Biochemist: The target is a DUF4269 domain-containing protein from Chloroflexota, possibly just one domain of it.

Target sequence: MQHQAFNLNTLKNGTERQQAAYDAIVRIGVMQALRPYTPVLAGTIPLDVDIPGSDLDILCYAPDLDTFAAEAEQQYGHIPTFNAQTKPINGHATHLVRFQAFDFDFELFTQAIPVEQQNGYVHMLIEHRLLALFPQSREPIRNLKRGGLKTEPAFAHHFKLIGDPYIVLLQLARLDDADLLRRFTT

Starting minibinder sequence: MWEEIDEKEFDKALEFLVENGLSAEIVEELREMRSKLSGEEFFKVLAYYFFGRDDDAIEELYKYIKK

Predicted structure:
């Protein structure tokens, strides 16, 4: 069973921006075309903390990145803004595909790691939990992003966490909701 | 791999980030955080705040401030 934040039906019935994102995803056919690679919608749009210019992020798993790269180019390489590269991210080879379609900047993020174990997935889960528990944090976090911060730093900054934002949010993910409420209520 | 960042190099990094869109309000908050971290730790926090985990972009900032 998928979490609500990762479910396309949530976008379909969400904000105007989320509904537009749903339509774009369906029209490029990415979830079906890349189905062997277990695509999962992630990032700020499904969380409803996006700002103008925010990407549509899709996380994929491929044991062989070259096979994924060939398939993605076959499907989307005709798009004039198509750009692909492989580089290490967090010590793992990562294939990045970017293109513009239907007023969205798509980013396909693929590693040889099952999606549920990717940092982007785990961060999205704790971010979703924090927004559910503290919905008043949504707009301040958007404002930090407008001020130049990336998403995880914006959450860490808002909740006054010191140190590497990407690590400290993973540490929070180990707390249950009662502990999170106790830590951040006041 | 990262040499210690002194105050002049730190100011150079912040100036670069402001020129590239980091708000002045966030700069002020980052200056408060500076005293709680070593220069190396703070450079990583500053870089992650603006670039996330984009190692290439972070390396370019580091090279720029060490010139």
């Amino acid at each position: 069973m998928q979490h609500q934040a990762f479910n396309l039906n949530t976008l379909k019935n969400g904000t105007e921006r989320q509904q537009a994102a749903y339509d774009a995803i369906v029209r490029i056919g990415v979830m079906q075309a890349l189905r062997p690679y277990t695509p999962v919608l992630a990032g700020t749009i499904p969380l409803d903390v996006d700002i103008p210019g925010s990407d549509l992020d899709i996380l994929c798993y491929a044991p062989d990145l070259d096979t994924f790269a060939a398939e993605a180019e076959q499907q989307y390489g005709h798009i004039p803004t198509f750009n692909a590269q492989t580089k290490p991210i967090n010590g793992h080879a990562t294939h990045l595909v970017r293109f513009q379609a239907f007023d969205f900047d798509f980013e396909l993020f693929t590693q040889a790691i099952p999606v549920e174990q990717q940092n982007g997935y785990v961060h999205m889960l704790i971010e979703h939990r924090l927004l559910a528990l503290f919905p008043q944090s949504r707009e301040p976090i958007r404002n930090l992003k407008r001020g130049g911060l990336k998403t995880e730093p914006a959450f860490a900054h808002h909740f006054k966490l010191i140190g590497d934002p990407y690590i400290v949010l993973l540490q929070l993910a180990r707390l249950d909701d009662a502990d999170l409420l106790r830590r951040f209520t006041t | 791999m990262w040499e210690e960042i002194d105050e002049k190099e730190f100011d150079k990094a912040l100036e670069f980030l402001v020129e590239n869109g980091l708000s002045a309000e966030i700069v002020e908050e980052l200056r408060e955080m500076r005293s709680k971290l070593s220069g190396e730790e703070f450079f990583k926090v500053l870089a992650y705040y603006f670039f996330g985990r984009d190692d290439d972009a972070i390396e370019e900032l580091y090279k720029y401030i060490k010139k």

Structural biologist: The structures and outcomes we discuss are all computed from a structural model, so they are plausible but untested by measurement.

Biochemist: What does p.Phe42Lys do, in helix 3 of the binder?

Structural biologist: It is disfavored by the calculation, so the starting design remains the baseline. Neither phenylalanine nor lysine makes lasting contact with the target here, so the interface offers no explanation. Replacing an aromatic ring with a charged chain may weaken the binder's own packing.

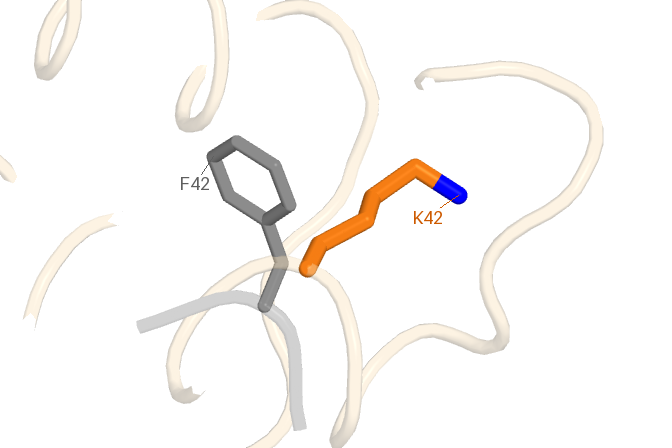
The p.Phe42Lys site, with the old side chain in gray and the new in orange; target residues would be blue, but none is near enough to draw. Throughout, dashed lines are the polar contacts of just the one model drawn; only those that persist from model to model count as bonds in the text.

Biochemist: And p.Arg34Gln, in helix 2?

Structural biologist: That gives a predicted gain and becomes the baseline. The substitution removes a positive charge while keeping a polar side chain that suits a helix. Neither residue touches the target consistently in this comparison, so the contacts leave the gain unexplained.

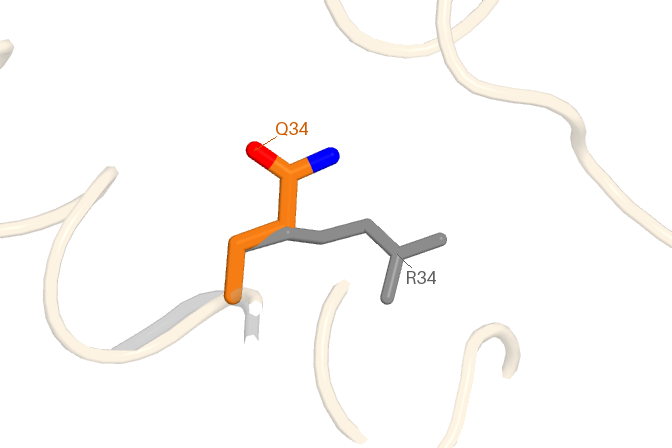
The p.Arg34Gln site, with no target residue close enough to show.

Biochemist: With Gln34 in place, what about p.Tyr48Val in helix 3?

Structural biologist: The modelled interface improves, and Val48 joins Gln34 in the baseline. The tyrosine lay against target Asp164, Pro165 and Tyr166, whereas the smaller valine touches only Tyr166. Elsewhere, binder Leu30 and Met33 now pack against target His157, and Met33 also reaches target Lys160. In exchange, binder Glu29 stops packing against that histidine, binder Tyr49 loses its hydrogen bond to it, and binder Val45 leaves target Gly163. My inference is that removing the bulky ring lets the hydrophobic side of helix 2 settle onto the target.

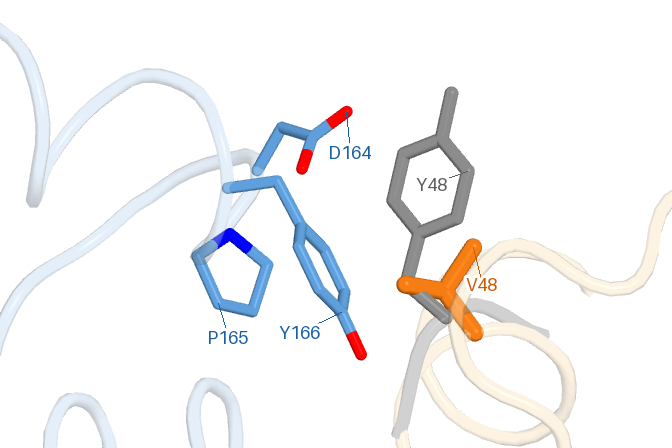
The p.Tyr48Val substitution beside target Asp164, Pro165 and Tyr166.

Biochemist: How does p.Glu29Asp fare, in helix 2?

Structural biologist: Predicted affinity decreases sharply, and the baseline stands. Glu29 forms a hydrogen bond with target His157. Aspartate keeps the bond and also packs against the ring, but the binder shifts, with its Leu30 and Met33 leaving His157 and Met33 leaving target Lys160. Aspartate is one methylene shorter, so holding the same partner may pull the helix out of position.

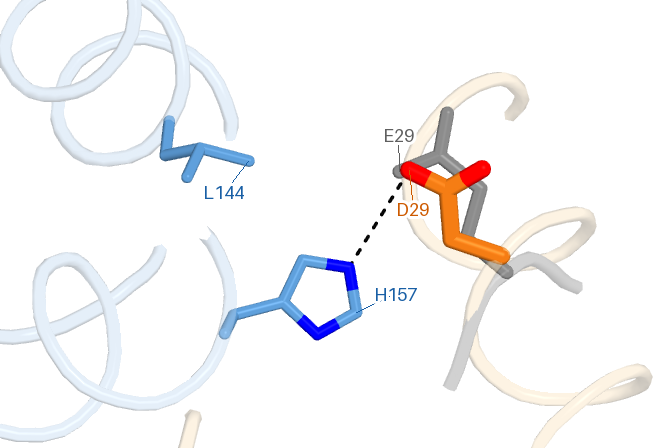
The p.Glu29Asp substitution with target Leu144 and His157.

Biochemist: What happens with p.Trp2Tyr, near the binder's amino terminus?

Structural biologist: The result is a predicted loss, so Trp2 stays. Neither ring has a stable contact with the target. Binder Tyr49 regains its hydrogen bond to target His157 while binder Leu30 loses its packing there, but it is unclear how this loop position would cause either change.

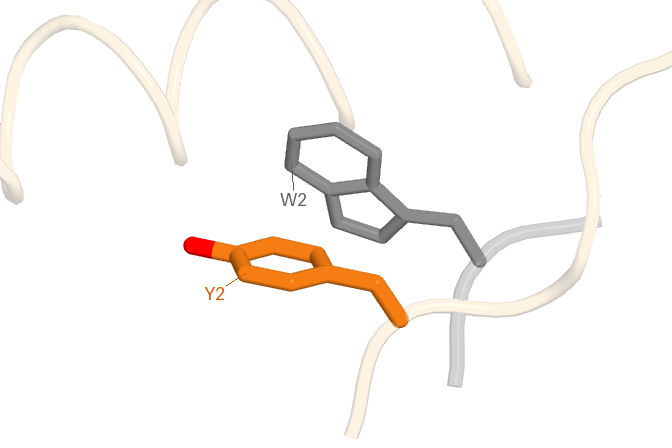
The p.Trp2Tyr site, with no target residue within drawing range.

Biochemist: And p.Phe16Tyr, in helix 1?

Structural biologist: The calculation is essentially indifferent, and the baseline keeps Phe16. With or without the added hydroxyl, the ring makes no sustained contact with the target. Binder Met33 no longer packs against target His157, apparently at little cost.

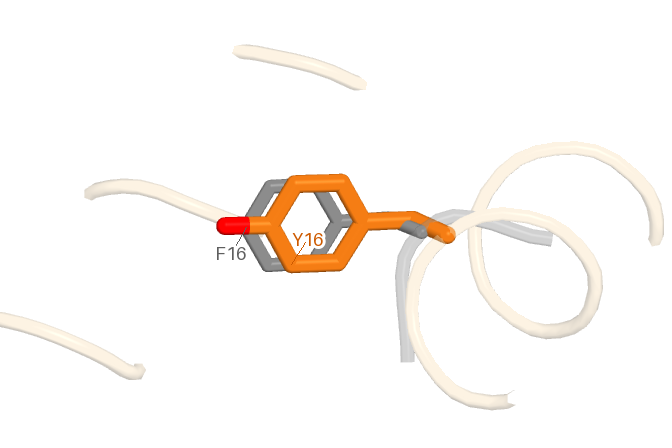
The p.Phe16Tyr site, where no target residue is near enough to appear.

Biochemist: What about p.Arg53Lys, in the loop after helix 3?

Structural biologist: The modelled interface deteriorates badly, so Arg53 is retained. Arginine forms a salt bridge with target Asp164 and rests against target Tyr166, and lysine maintains neither interaction. The binder moves, also losing contacts between its Val48 and target Tyr166, its Gln34 and target Ile162, and its Asp56 and target Lys87. Positive charge alone seems insufficient. Arginine's flat guanidinium group can offer several hydrogen bonds to a carboxylate while lying against an aromatic ring, which lysine's small amino group cannot match.

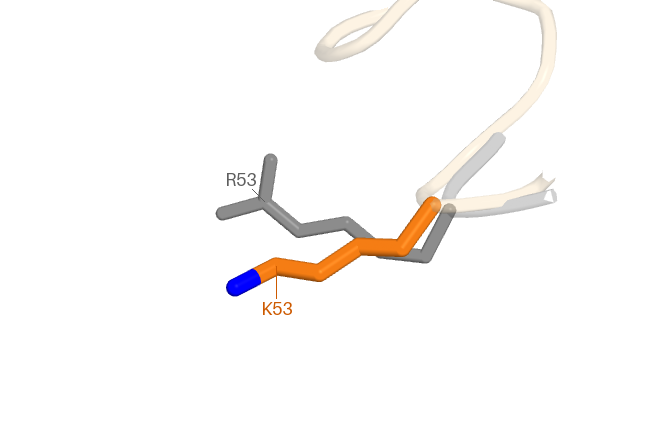
The p.Arg53Lys site, with the old binder laid onto the new pose and no target residue close enough to draw.

Biochemist: How does p.Leu22Tyr do, in the loop before helix 2?

Structural biologist: It is strongly disfavored by the calculation and is not carried forward. Leucine only grazes target Gly147, Gly148 and Leu149, while tyrosine packs against Gly148. Binder Lys36 and Leu37 pick up target Ile162, and binder Val45 returns to target Gly163. However, binder Leu30 and Met33 lose their hold on the target's His157 and Lys160 patch. The larger ring may push against the glycine loop and change how helix 2 sits.

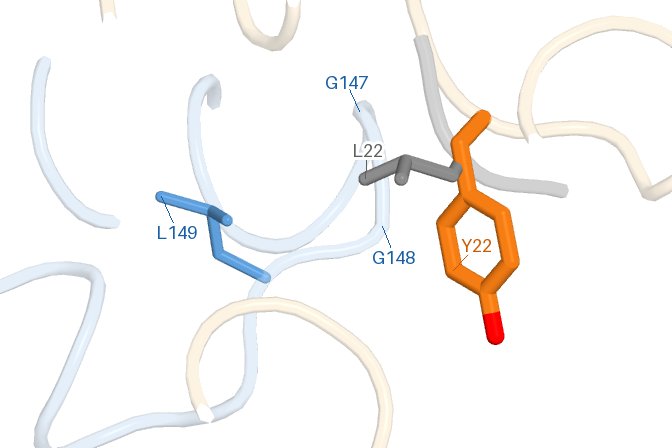
The p.Leu22Tyr substitution next to target Gly147, Gly148 and Leu149.

Biochemist: And p.Leu22His at the same position?

Structural biologist: This too brings a large predicted loss, leaving Leu22 in the baseline. Histidine also packs against target Gly148, the binder shifts, and the same helix 2 contacts disappear. Since rings of different sizes both fare poorly, I suspect the position suits an aliphatic side chain that only brushes the target loop.

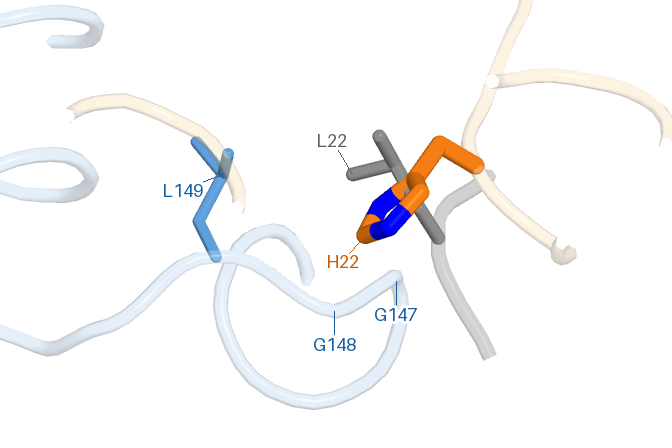
The p.Leu22His substitution alongside target Gly147, Gly148 and Leu149.

Biochemist: What does p.Tyr49Thr do, in helix 3?

Structural biologist: Predicted affinity decreases, so Tyr49 stays. The tyrosine packs against target Leu149, Pro153 and Pro165, and its backbone forms a hydrogen bond with the backbone of target Lys150. Threonine keeps all of this except Pro165. Binder Leu22, Glu29 and Leu37 gain packing on target Gly148, His157 and Ile162, respectively, but binder Ser23 stops packing on target Gly147, and binder Met33 leaves target His157 and Lys160. Threonine is probably too short to span this largely hydrophobic pocket.

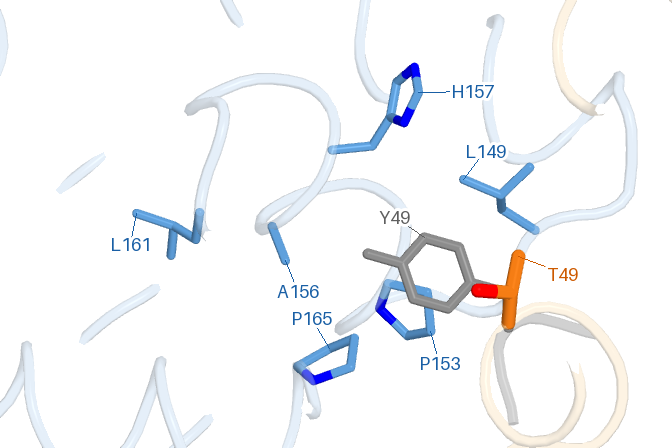
The p.Tyr49Thr substitution among target Leu149, Pro153, Ala156, His157, Leu161 and Pro165.

Biochemist: And p.Ser23Thr, in the loop leading into helix 2?

Structural biologist: The calculation disfavors it heavily, and Ser23 remains. Both residues pack against target Gly147 and form a backbone hydrogen bond with it. The difference appears further along the binder, where Leu30 and Met33 come away from the target's His157 and Lys160 patch. Threonine branches at its beta carbon, which may constrain the loop and redirect the helix, though the local contacts do not show this.

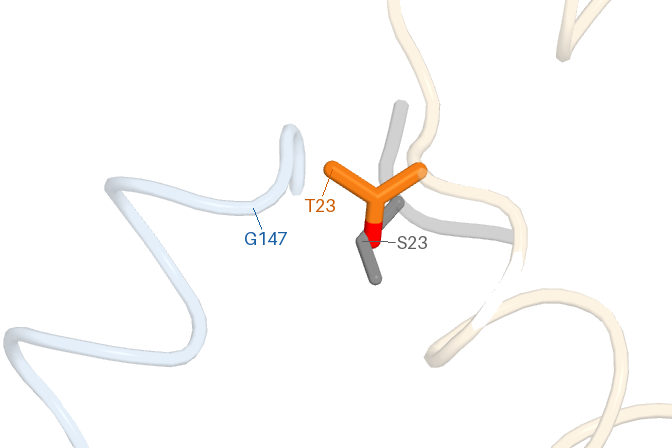
The p.Ser23Thr substitution beside target Gly147.

Biochemist: Returning to binder position 49, what about p.Tyr49Trp?

Structural biologist: The modelled interface deteriorates markedly, so the baseline is unchanged. Tryptophan preserves the backbone bond to target Lys150 and the packing on target Leu149 and Pro153, but trades Pro165 for His157. Binder Val48 picks up Pro165, while binder Leu30 and Met33 lose His157 and binder Ile26 loses target Leu144. The wider indole seems to crowd helix 2 away. Taken with the threonine result, this suggests a pocket well matched to tyrosine's size and shape.

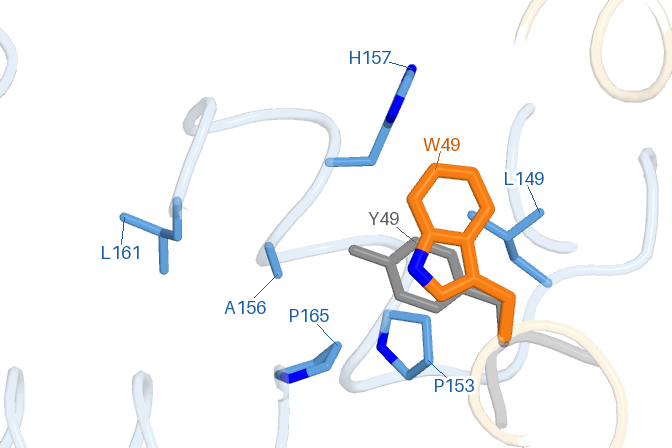
The p.Tyr49Trp substitution with target Leu149, Pro153, Ala156, His157, Leu161 and Pro165.

Biochemist: How does p.Asp56Val fare, in helix 4?

Structural biologist: It gives a large predicted loss and is dropped. Aspartate forms a salt bridge with target Lys87, which the nonpolar valine cannot do. The model finds no reliable placement for this binder, so I cannot describe new contacts. Losing the charge pair is a plausible cause, though valine could also disturb the helix.

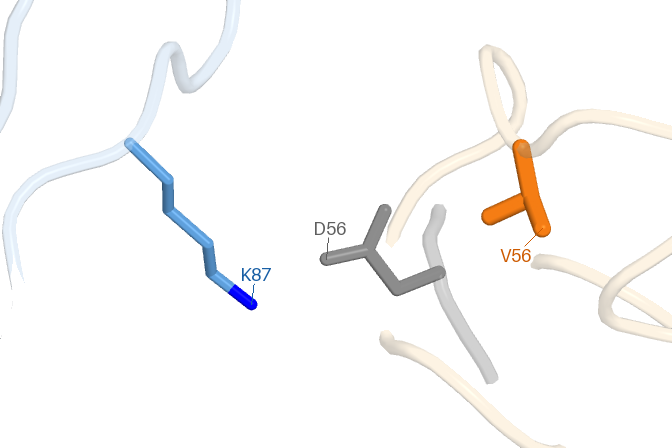
The p.Asp56Val variant laid onto the earlier design's pose, with target Lys87.

Biochemist: What about p.Phe50Asn, in helix 3?

Structural biologist: This design is disfavored by the calculation, and Phe50 is kept. Its ring lies against target Gly148, whereas asparagine makes only glancing contact with Gly148 and target Lys150. Binder Ser23 loses both its hydrogen bond and its packing with target Gly147, and binder Ile26 leaves target Leu144. Binder Glu29 gains packing on target His157, and binder Leu37 and Val45 on target Gly163, evidently without compensating. Glycine leaves its backbone exposed to a flat ring, so phenylalanine may help seat this whole edge of the interface.

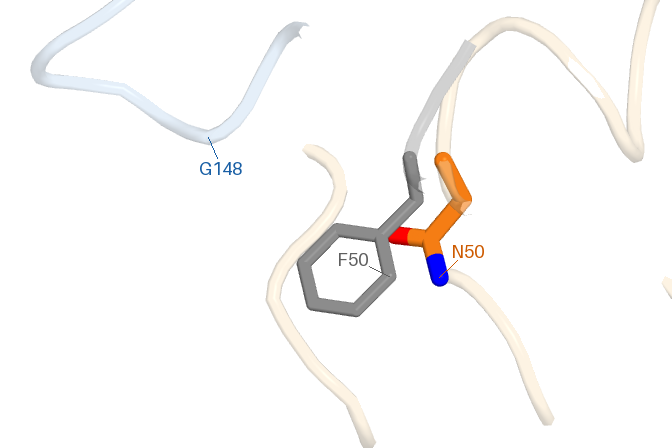
The p.Phe50Asn substitution next to target Gly148.

Biochemist: Back at binder position 23, what does p.Ser23Asp do?

Structural biologist: Predicted affinity is about the same, so the baseline keeps serine. Aspartate preserves the packing and backbone bond with target Gly147. Binder Val48 gains target Pro165, and binder Tyr49 forms a hydrogen bond with target His157, while binder Leu30 loses that histidine. Serine and aspartate both commonly cap the start of a helix and neither is beta-branched, which fits the idea that threonine's difficulty is its shape.

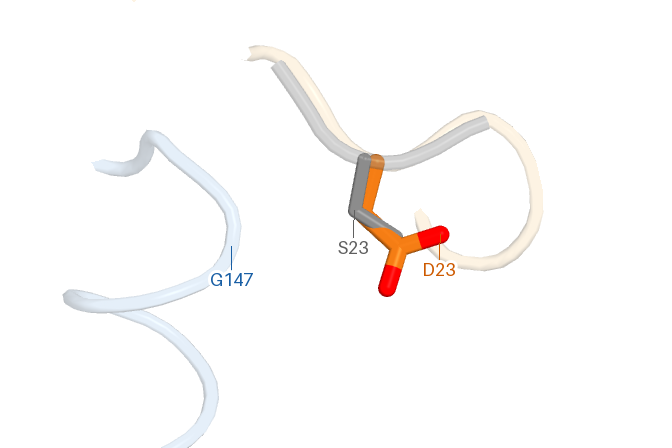
The p.Ser23Asp substitution beside target Gly147.

Biochemist: And p.Gly52Glu, in the loop after helix 3?

Structural biologist: Predicted affinity decreases steeply, and Gly52 stays. Glycine makes only faint contact with target Lys150 and Tyr166. With glutamate, the model cannot position the binder confidently, so any explanation is tentative. The loop may need glycine's backbone freedom to present Arg53, or there may be no room for a side chain.

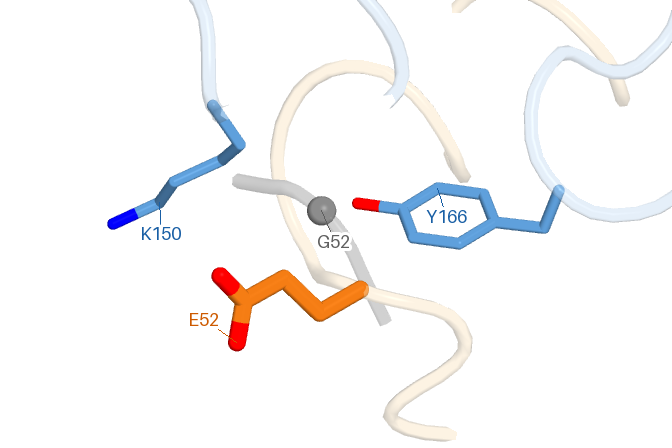
The p.Gly52Glu site with target Lys150 and Tyr166.

Biochemist: Which design comes out best overall?

Structural biologist: The one carrying p.Arg34Gln and p.Tyr48Val. It shows a large predicted gain over the start, and its interface is modelled with confidence.

Final binder sequence: MWEEIDEKEFDKALEFLVENGLSAEIVEELREMQSKLSGEEFFKVLAVYFFGRDDDAIEELYKYIKK

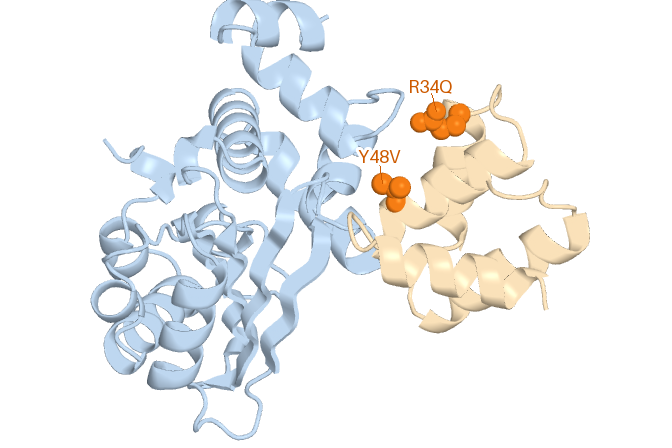
The final complex, with the target in pale blue, the binder in pale orange and the side chains that differ from the start as orange spheres.

Biochemist: So what does this target want from a binder?

Structural biologist: The predictions favor a hydrophobic center with precisely placed polar groups around it. Binder Tyr49 spans target Leu149, Pro153 and Pro165, with a backbone bond to Lys150. Beside it, the compact Val48 is preferred to tyrosine against target Tyr166. At the target's glycine loop, the model favors serine or aspartate at binder position 23, a phenylalanine ring at 50 and the light touch of Leu22, with binder Ile26 covering target Leu144, Gly147 and Leu149.

Along the binder's helix 2, Leu30 and Met33 pack against target His157, and Glu29 has the length to form a hydrogen bond with it without displacing them. Met33 extends to target Lys160 and Ile162, and Gln34 also touches Ile162 in the final model. For charge pairing, the predictions favor binder Arg53 against target Asp164 and Tyr166, and binder Asp54 and Asp56 facing target Lys87.

In the binder, they argue against rings at 22, beta-branching at 23, a shorter acid at 29, threonine or tryptophan at 49, a small polar residue at 50, glutamate in place of Gly52, lysine at 53 and valine at 56. They also favor keeping Trp2 and Phe42, although neither has steady contact with the target.